# Redesigning a minibinder against the Fido domain of aq_aa38

The target was the Fido domain of the probable protein adenylyltransferase aq_aa38 from Aquifex aeolicus.

Target sequence: VSEALILWIYENLWKGFNVPKGYRKSDMVIFGAKFSPPPPYVVPNLIRTIVNWLRNEKTIDVVKKSIIFHTLFEVIHPFPDGNGRVGRILLNAILVENGLLNVAFRNREKYISALREAEEGAIVVVEKLSR

Starting binder: MSERERRMLRFAIQVLRIQSLALDSQMGGVDPDVEREFDRVEREIDEAERRGELDFEVVDRFLNRLVDVFYRLNDSKARQLARQ

Backbone model:
Amino acid sequence: VSEALILWIYENLWKGFNVPKGYRKSDMVIFGAKFSPPPPYVVPNLIRTIVNWLRNEKTIDVVKKSIIFHTLFEVIHPFPDGNGRVGRILLNAILVENGLLNVAFRNREKYISALREAEEGAIVVVEKLSR
Amino acid sequence: MSERERRMLRFAIQVLRIQSLALDSQMGGVDPDVEREFDRVEREIDEAERRGELDFEVVDRFLNRLVDVFYRLNDSKARQLARQ
């Protein structure tokens, strides 16, 4: 997983649609969230930071790392739209890179609810990384 | 354990549950032991939390039980695909 891959996934997800390329330029509201994502000017550095962490962290089990990375990605909310789909694709990409099969997310309601709770805790970490 | 850490734990459990049940479903999907193990671990976590006994070592043991379920199902599916 790399920053280039993240951008490629987003742009290919929306291929043929009229959406802005690259990271968002505006503040965002996440549906169902009780926090605001970071301001757009810090998004590229935050994405680079979590990608570097993912690559360099060797002490955490890969399945646990994929879940942590997924949560941080969704809190950063780097794109104008499609962050949930990109984030789930990236979680599966981490699994495949490590010799595991990808899996479909079937129970979206429970997933979204649990993710929102995890994001409320993870926003503090993202805010510290922004400084 | 902080509230942030407890929320991350609960999310990790739900992701592992969703992934494990998806793999079981793809293999013909009637293994009630998967759902029961997740339910059991969550009850054990709730009990440990009420007793003030939830620390990082205990959490790691609970998560490893569930990660092992996911690894076993993933491996079983990979073997199934290899036979096709």
């Amino acid at each position: 997983v790399s920053e280039a891959l993240i951008l490629w996934i987003y742009e290919n997800l929306w291929k043929g649609f009229n959406v802005p390329k690259g990271y968002r330029k505006s503040d965002m509201v996440i549906f169902g969230a009780k926090f605001s994502p970071p301001p757009p000017y810090v998004v590229p550095n935050l994405i680079r930071t979590i990608v570097n962490w993912l690559r360099n962290e060797k002490t955490i089990d890969v399945v646990k790392k994929s879940i942590i990375f997924h949560t941080l990605f969704e809190v950063i909310h780097p794109f104008p739209d499609g962050n949930g789909r990109v984030g789930r694709i990236l979680l599966n990409a981490i699994l495949v890179e490590n010799g595991l099969l990808n899996v479909a997310f079937r129970n979206r309601e429970k997933y979204i609810s649990a993710l929102r709770e995890a994001e409320e805790g993870a926003i503090v970490v993202v805010e510290k990384l922004s400084r | 354990m902080s509230e942030r850490e407890r929320r991350m734990l609960r999310f990790a459990i739900q992701v592992l549950r969703i992934q494990s049940l998806a793999l079981d479903s793809q293999m013909g999907g009637v293994d009630p032991d998967v759902e029961r193990e997740f339910d059991r671990v969550e009850r054990e976590i709730d009990e440990a939390e009420r007793r003030g006994e939830l620390d990082f070592e205990v959490v790691d043991r609970f998560l490893n039980r569930l990660v092992d379920v996911f690894y076993r199902l993933n491996d079983s599916k990979a073997r199934q695909l290899a036979r096709q």

All structures and binding effects described here, however plausible, were computed rather than measured.

## 1. R7N and N74W

Binder R7, in helix 1, lay against target E117 and formed a salt bridge with E120. Binder N74, in helix 3, touched target L100 and L101 and hydrogen-bonded to the latter's backbone. Judged against the starting parent, the mutant had diminished predicted binding and was dropped. It could not be placed reliably on the target. Tryptophan may have disrupted the backbone bond, but neither change was tested alone.

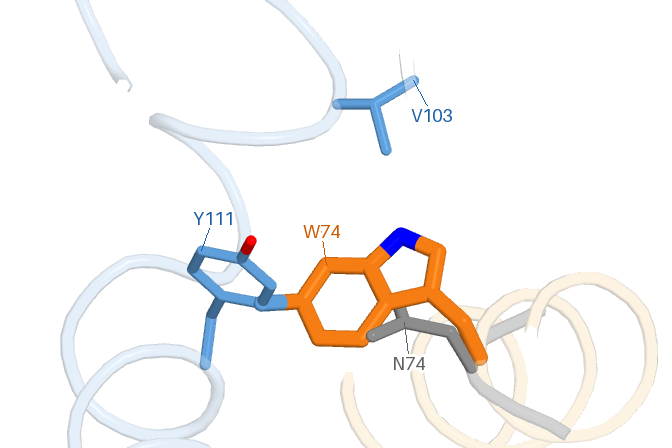
N74W near target V103 and Y111, with the old side chain gray, the new one orange and target residues blue. The close-ups each come from a single predicted structure, whose polar contacts are dashed; some don't hold up in repeat predictions, and the text doesn't count them.

## 2. R4L and R7Y

Binder R4 rested on target G121, while binder R7 engaged target E117 and E120. The computed effect of replacing both was unfavorable for binding, and the parent was retained. No dependable binding mode emerged, so contacts could not explain the loss.

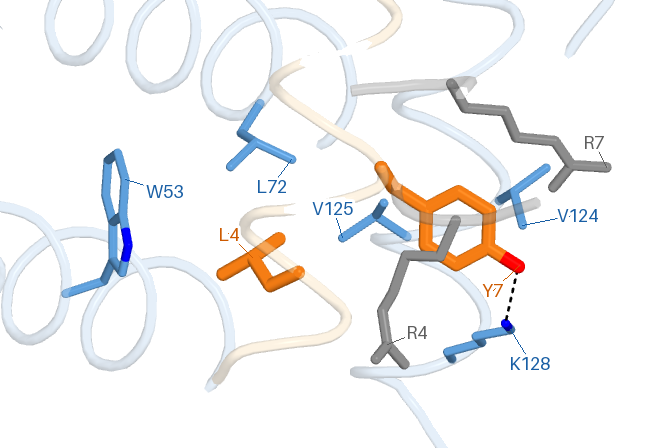
R4L and R7Y with target W53, L72, V124, V125 and K128.

## 3. R7N and A22Q

Binder R7 met the two target glutamates, whereas binder A22 only grazed target A104 and R106. Together, these changes greatly strengthened the predicted interaction, and the mutant became the parent.

Binder N7 hydrogen-bonded to the backbone of target E117. Binder Q22 reached target V103 and R106, hydrogen-bonding to the latter. Filling the space beside alanine plausibly helped, although the credit belonged to the pair. The E120 salt bridge was apparently dispensable.

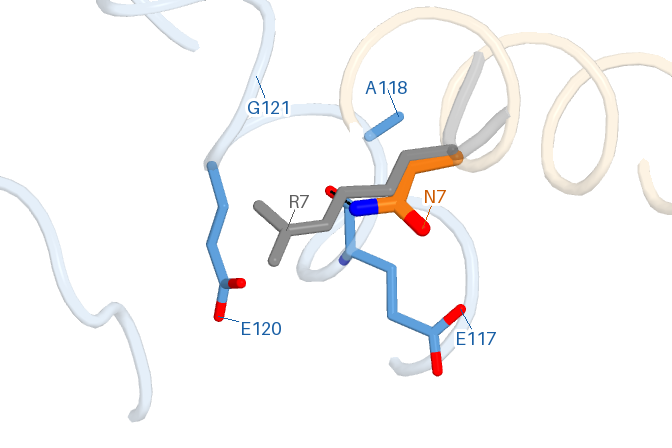
R7N beside target E117, A118, E120 and G121.

## 4. N7K and I18W

Binder N7 bonded to the backbone of target E117, and binder I18 sat against target F105 and Y111. The modelled interaction suffered severely, and the parent stood. The mutant found no convincing placement. Tryptophan may have crowded the aromatic patch, or lysine may have forfeited the backbone bond.

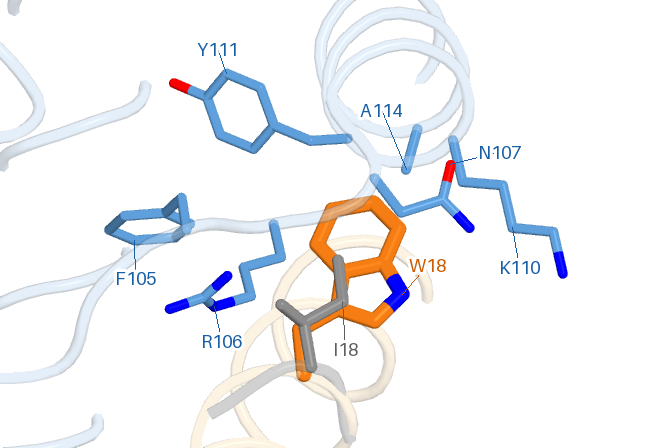
I18W with target F105, K110, Y111 and A114.

## 5. Q26N

Binder Q26 had no persistent contact with the target. Relative to the parent, Q26N conferred essentially no change in predicted binding and was not kept. Asparagine likewise found no steady partner, which probably explained the indifference, despite some added contacts elsewhere.

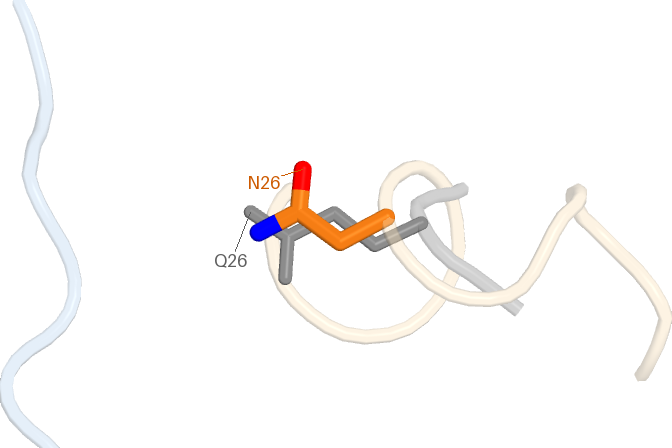
Q26N, with no target residue near enough to be drawn.

## 6. N7R, M8Q and Q19L

Binder N7 touched target E117, binder M8 covered target I67, I68 and T71, and binder Q19 met target V103 and F105. The predicted effect was unfavorable, leaving the parent in place.

Binder L19 added target L91, but binder R7 approached the like-charged target K34. Binder Q8 exchanged methionine's packing for a hydrogen bond to the backbone of target A122. Repulsion and lost nonpolar contact could each have contributed.

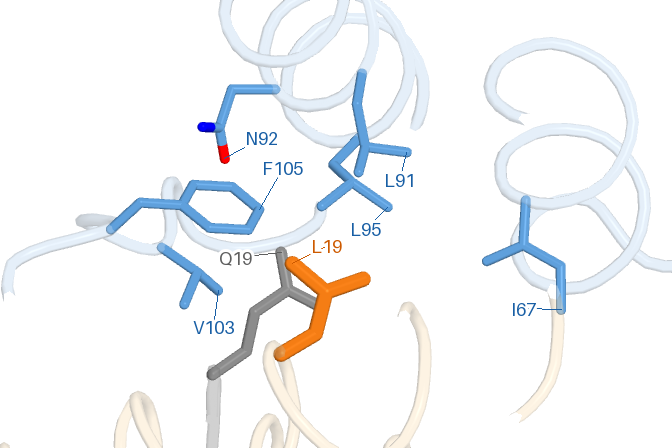
Q19L among target I67, L91, L95, V103 and F105.

## 7. M8Q, V15I and Q19L

Binder M8 and V15 both touched target I67, while binder V15 and Q19 shared target F105. The three changes sharply weakened the computed interaction and were discarded. No trustworthy complex resulted. A polar residue at position 8 was again a suspect, as was extra bulk at 15.

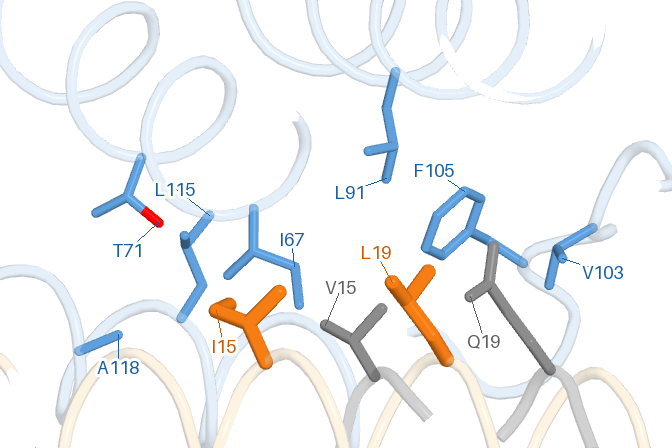
V15I and Q19L with target I67, T71, V103 and F105.

## 8. Q19F and N74V

Binder Q19 contacted target V103 and F105, and binder N74 contacted target L100 and L101. The predicted interaction suffered badly, so the parent was kept. The mutant's position was uncertain. Valine's side chain could not reproduce asparagine's hydrogen bond, and phenylalanine may have been too large.

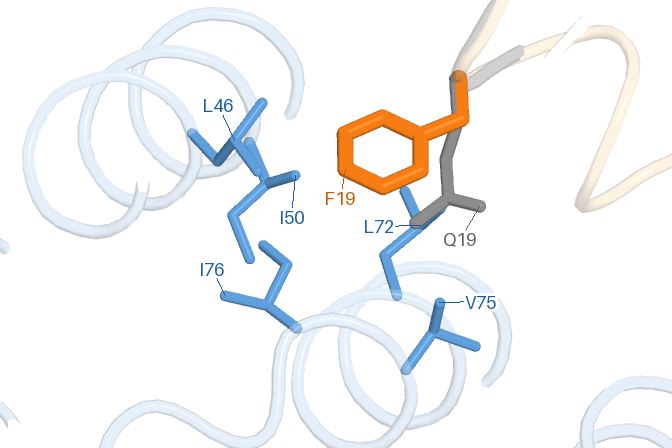
Q19F with target L46, I50, L72, V75 and I76.

## 9. Q22L

Binder Q22 touched target V103 and hydrogen-bonded to R106. Compared with the parent, Q22L conferred slightly improved predicted binding and was carried forward.

Leucine gave up the hydrogen bond and settled against target V103 and F105, a nonpolar surface that probably suited it better. The whole binder also shifted: its N7 moved from target E117 to G121, and its M8 left target I67 and gained K128.

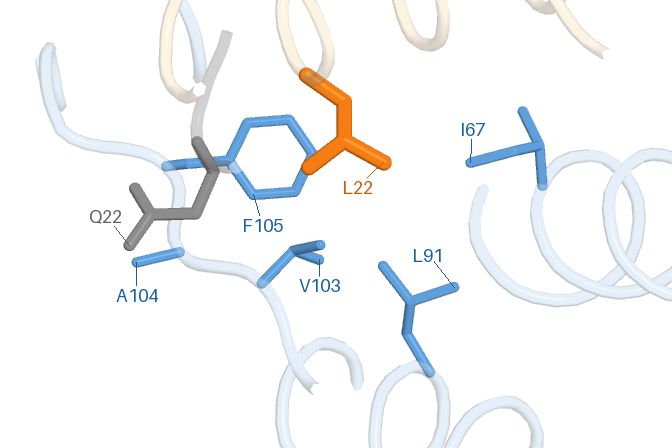
Q22L near target V103, A104 and F105, with the old binder superimposed on the new pose.

## 10. N7S and N64I

Binder N7 now rested on target G121, and binder N64 hydrogen-bonded to target K64. The modelled effect was strongly unfavorable, and neither change was kept. No reliable structure was obtained. Isoleucine's inability to accept a side-chain hydrogen bond from lysine was one possible cause.

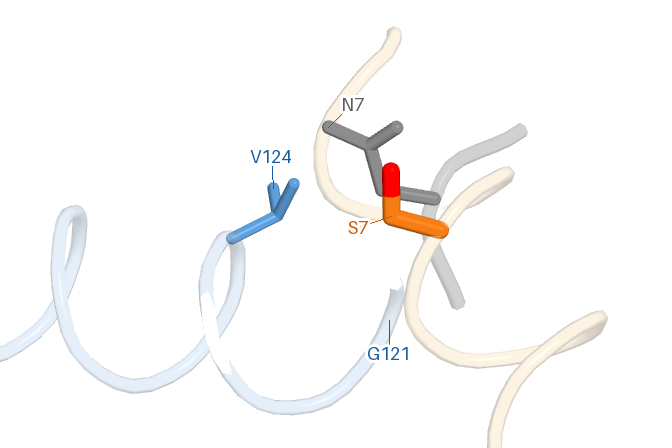
N7S beside target G121 and V124.

## 11. V67Y

Binder V67 nestled against target V63 and K64. This single change greatly weakened the predicted interaction and was rejected. The mutant lacked a well-defined binding mode, suggesting that a tyrosine ring could not fit where helix 3 closely approached the target.

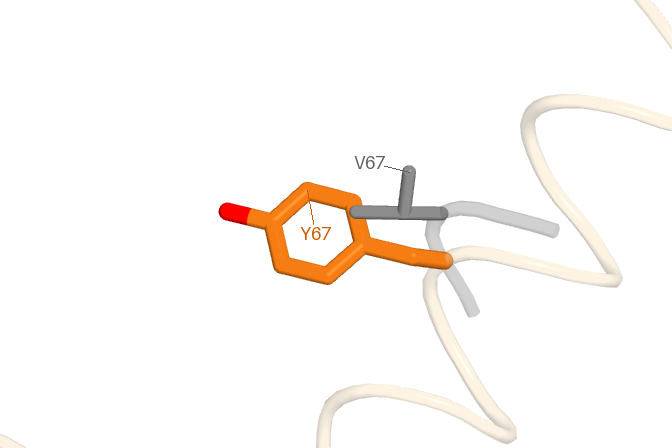
V67Y, with no target residue close enough to be drawn.

## 12. I18V and Q19L

In the shifted parent, binder I18 touched target F105, A114 and L115, and binder Q19 touched target I67. The computed interaction benefited slightly, making this mutant the parent.

Both new side chains contacted target I67, and binder V18 retained target L115. Elsewhere, binder R17 gained a salt bridge with target E117. Modest aliphatic side chains probably matched this hydrophobic surface, though their contributions were not separated.

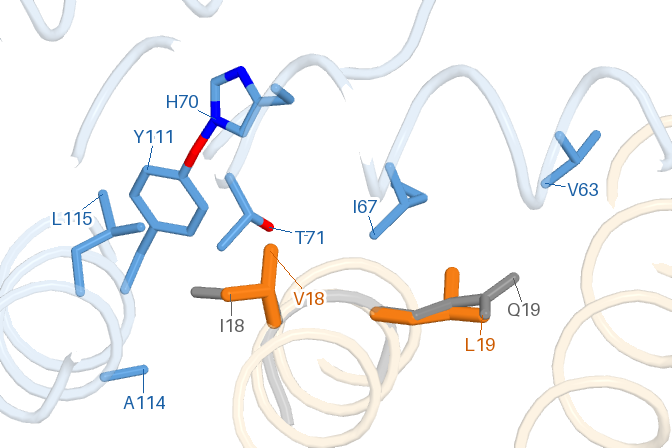
I18V and Q19L with target I67, T71, A114 and L115.

## 13. F11K and L22F

Binder F11 lay among target I68, T71, L72, A122 and V125, while binder L22 met target V103 and F105. Against the parent, the pair conferred greatly diminished predicted binding and was abandoned. No credible placement remained. Putting a charge into a largely nonpolar pocket was a likely cost, although the ring at 22 might also have clashed.

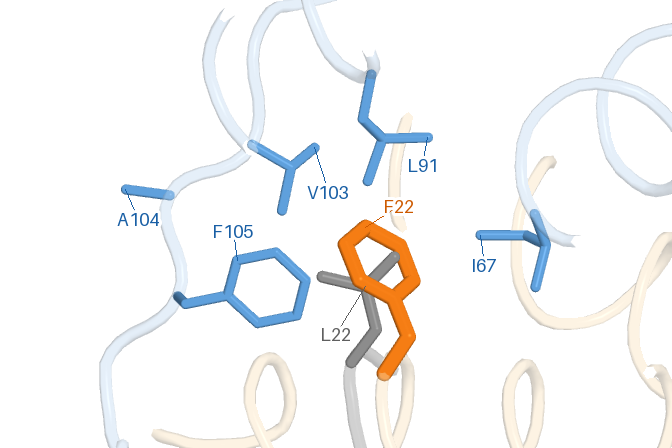
L22F with target I67, L91, V103 and F105.

## 14. V18W, L19W and V67K

Binder V18 and L19 shared target I67, and binder V67 touched target V63 and K64. The expected effect on binding was unfavorable, and the parent remained.

Binder W18 spread across a patch including target H70, F105 and Y111, and binder W19 added target V63 and K64. Binder K67 lay by target D61 and K64. However, binder R4, M8 and F11 all lost contacts, suggesting that the large rings levered the start of helix 1 away.

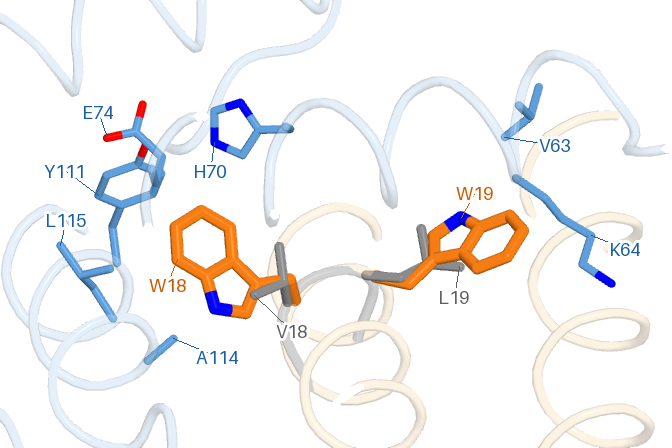
V18W and L19W with target V63, K64, H70 and Y111.

## 15. L21A, Q26N and G29N

Binder L21 touched target K110 and A114. Binder Q26 now touched target V103 and hydrogen-bonded to the A104 backbone, while the binder's loop residue G29 had no lasting partner. These changes strengthened the predicted interaction and were kept.

Binder A21 met target K110 and Y111, binder N26 preserved the backbone bond, and binder N29 made no steady contact. Binder S20 and D24 gained hydrogen bonds to target K110 and N107, respectively. Shorter side chains may have let the helix sit closer, but no single change could be credited.

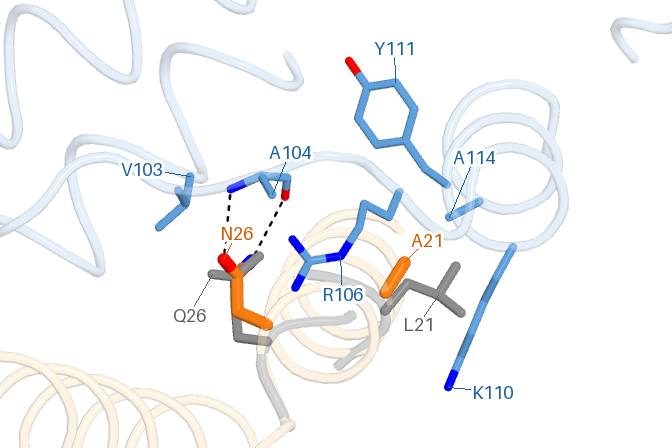
L21A and Q26N with target V103, A104, K110 and Y111.

## The final design and what the target favored

Mutant 15 was the best overall, with far better predicted binding than the starting design. It carried R7N, I18V, Q19L, L21A, A22L, Q26N and G29N.

Final binder: MSERERNMLRFAIQVLRVLSALLDSNMGNVDPDVEREFDRVEREIDEAERRGELDFEVVDRFLNRLVDVFYRLNDSKARQLARQ

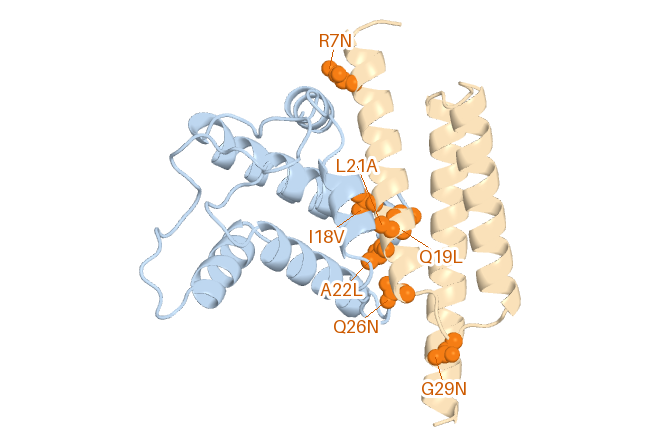
The final complex, with the target pale blue, the binder pale orange and side chains that differ from the start as orange spheres.

The predictions favored a nonpolar face on helix 1. Binder F11 occupied the pocket of target I68, T71, L72 and V125, aliphatic residues at binder positions 15, 18 and 19 covered target I67, and binder L22 met target V103 and F105. The best design also kept methionine at 8, with alanine at 21 and short hydrogen-bonding residues at 20 and 24 to 26.

On helix 3, the predictions favored keeping the original residues. Binder D60 and N64 engaged target K64, the compact binder V67 and aromatic F70 and Y71 surrounded target V63, and binder N74 bonded to the backbone of target L101.

The clearest thing to avoid was a bulky ring at binder position 67. Combined changes also argued, less directly, against aromatics at 18, 19 and 22, polar or charged replacements at 8 and 11, and removing the asparagines at 64 and 74. Overall, the predictions favored side chains that fitted closely over those that merely touched more of the target.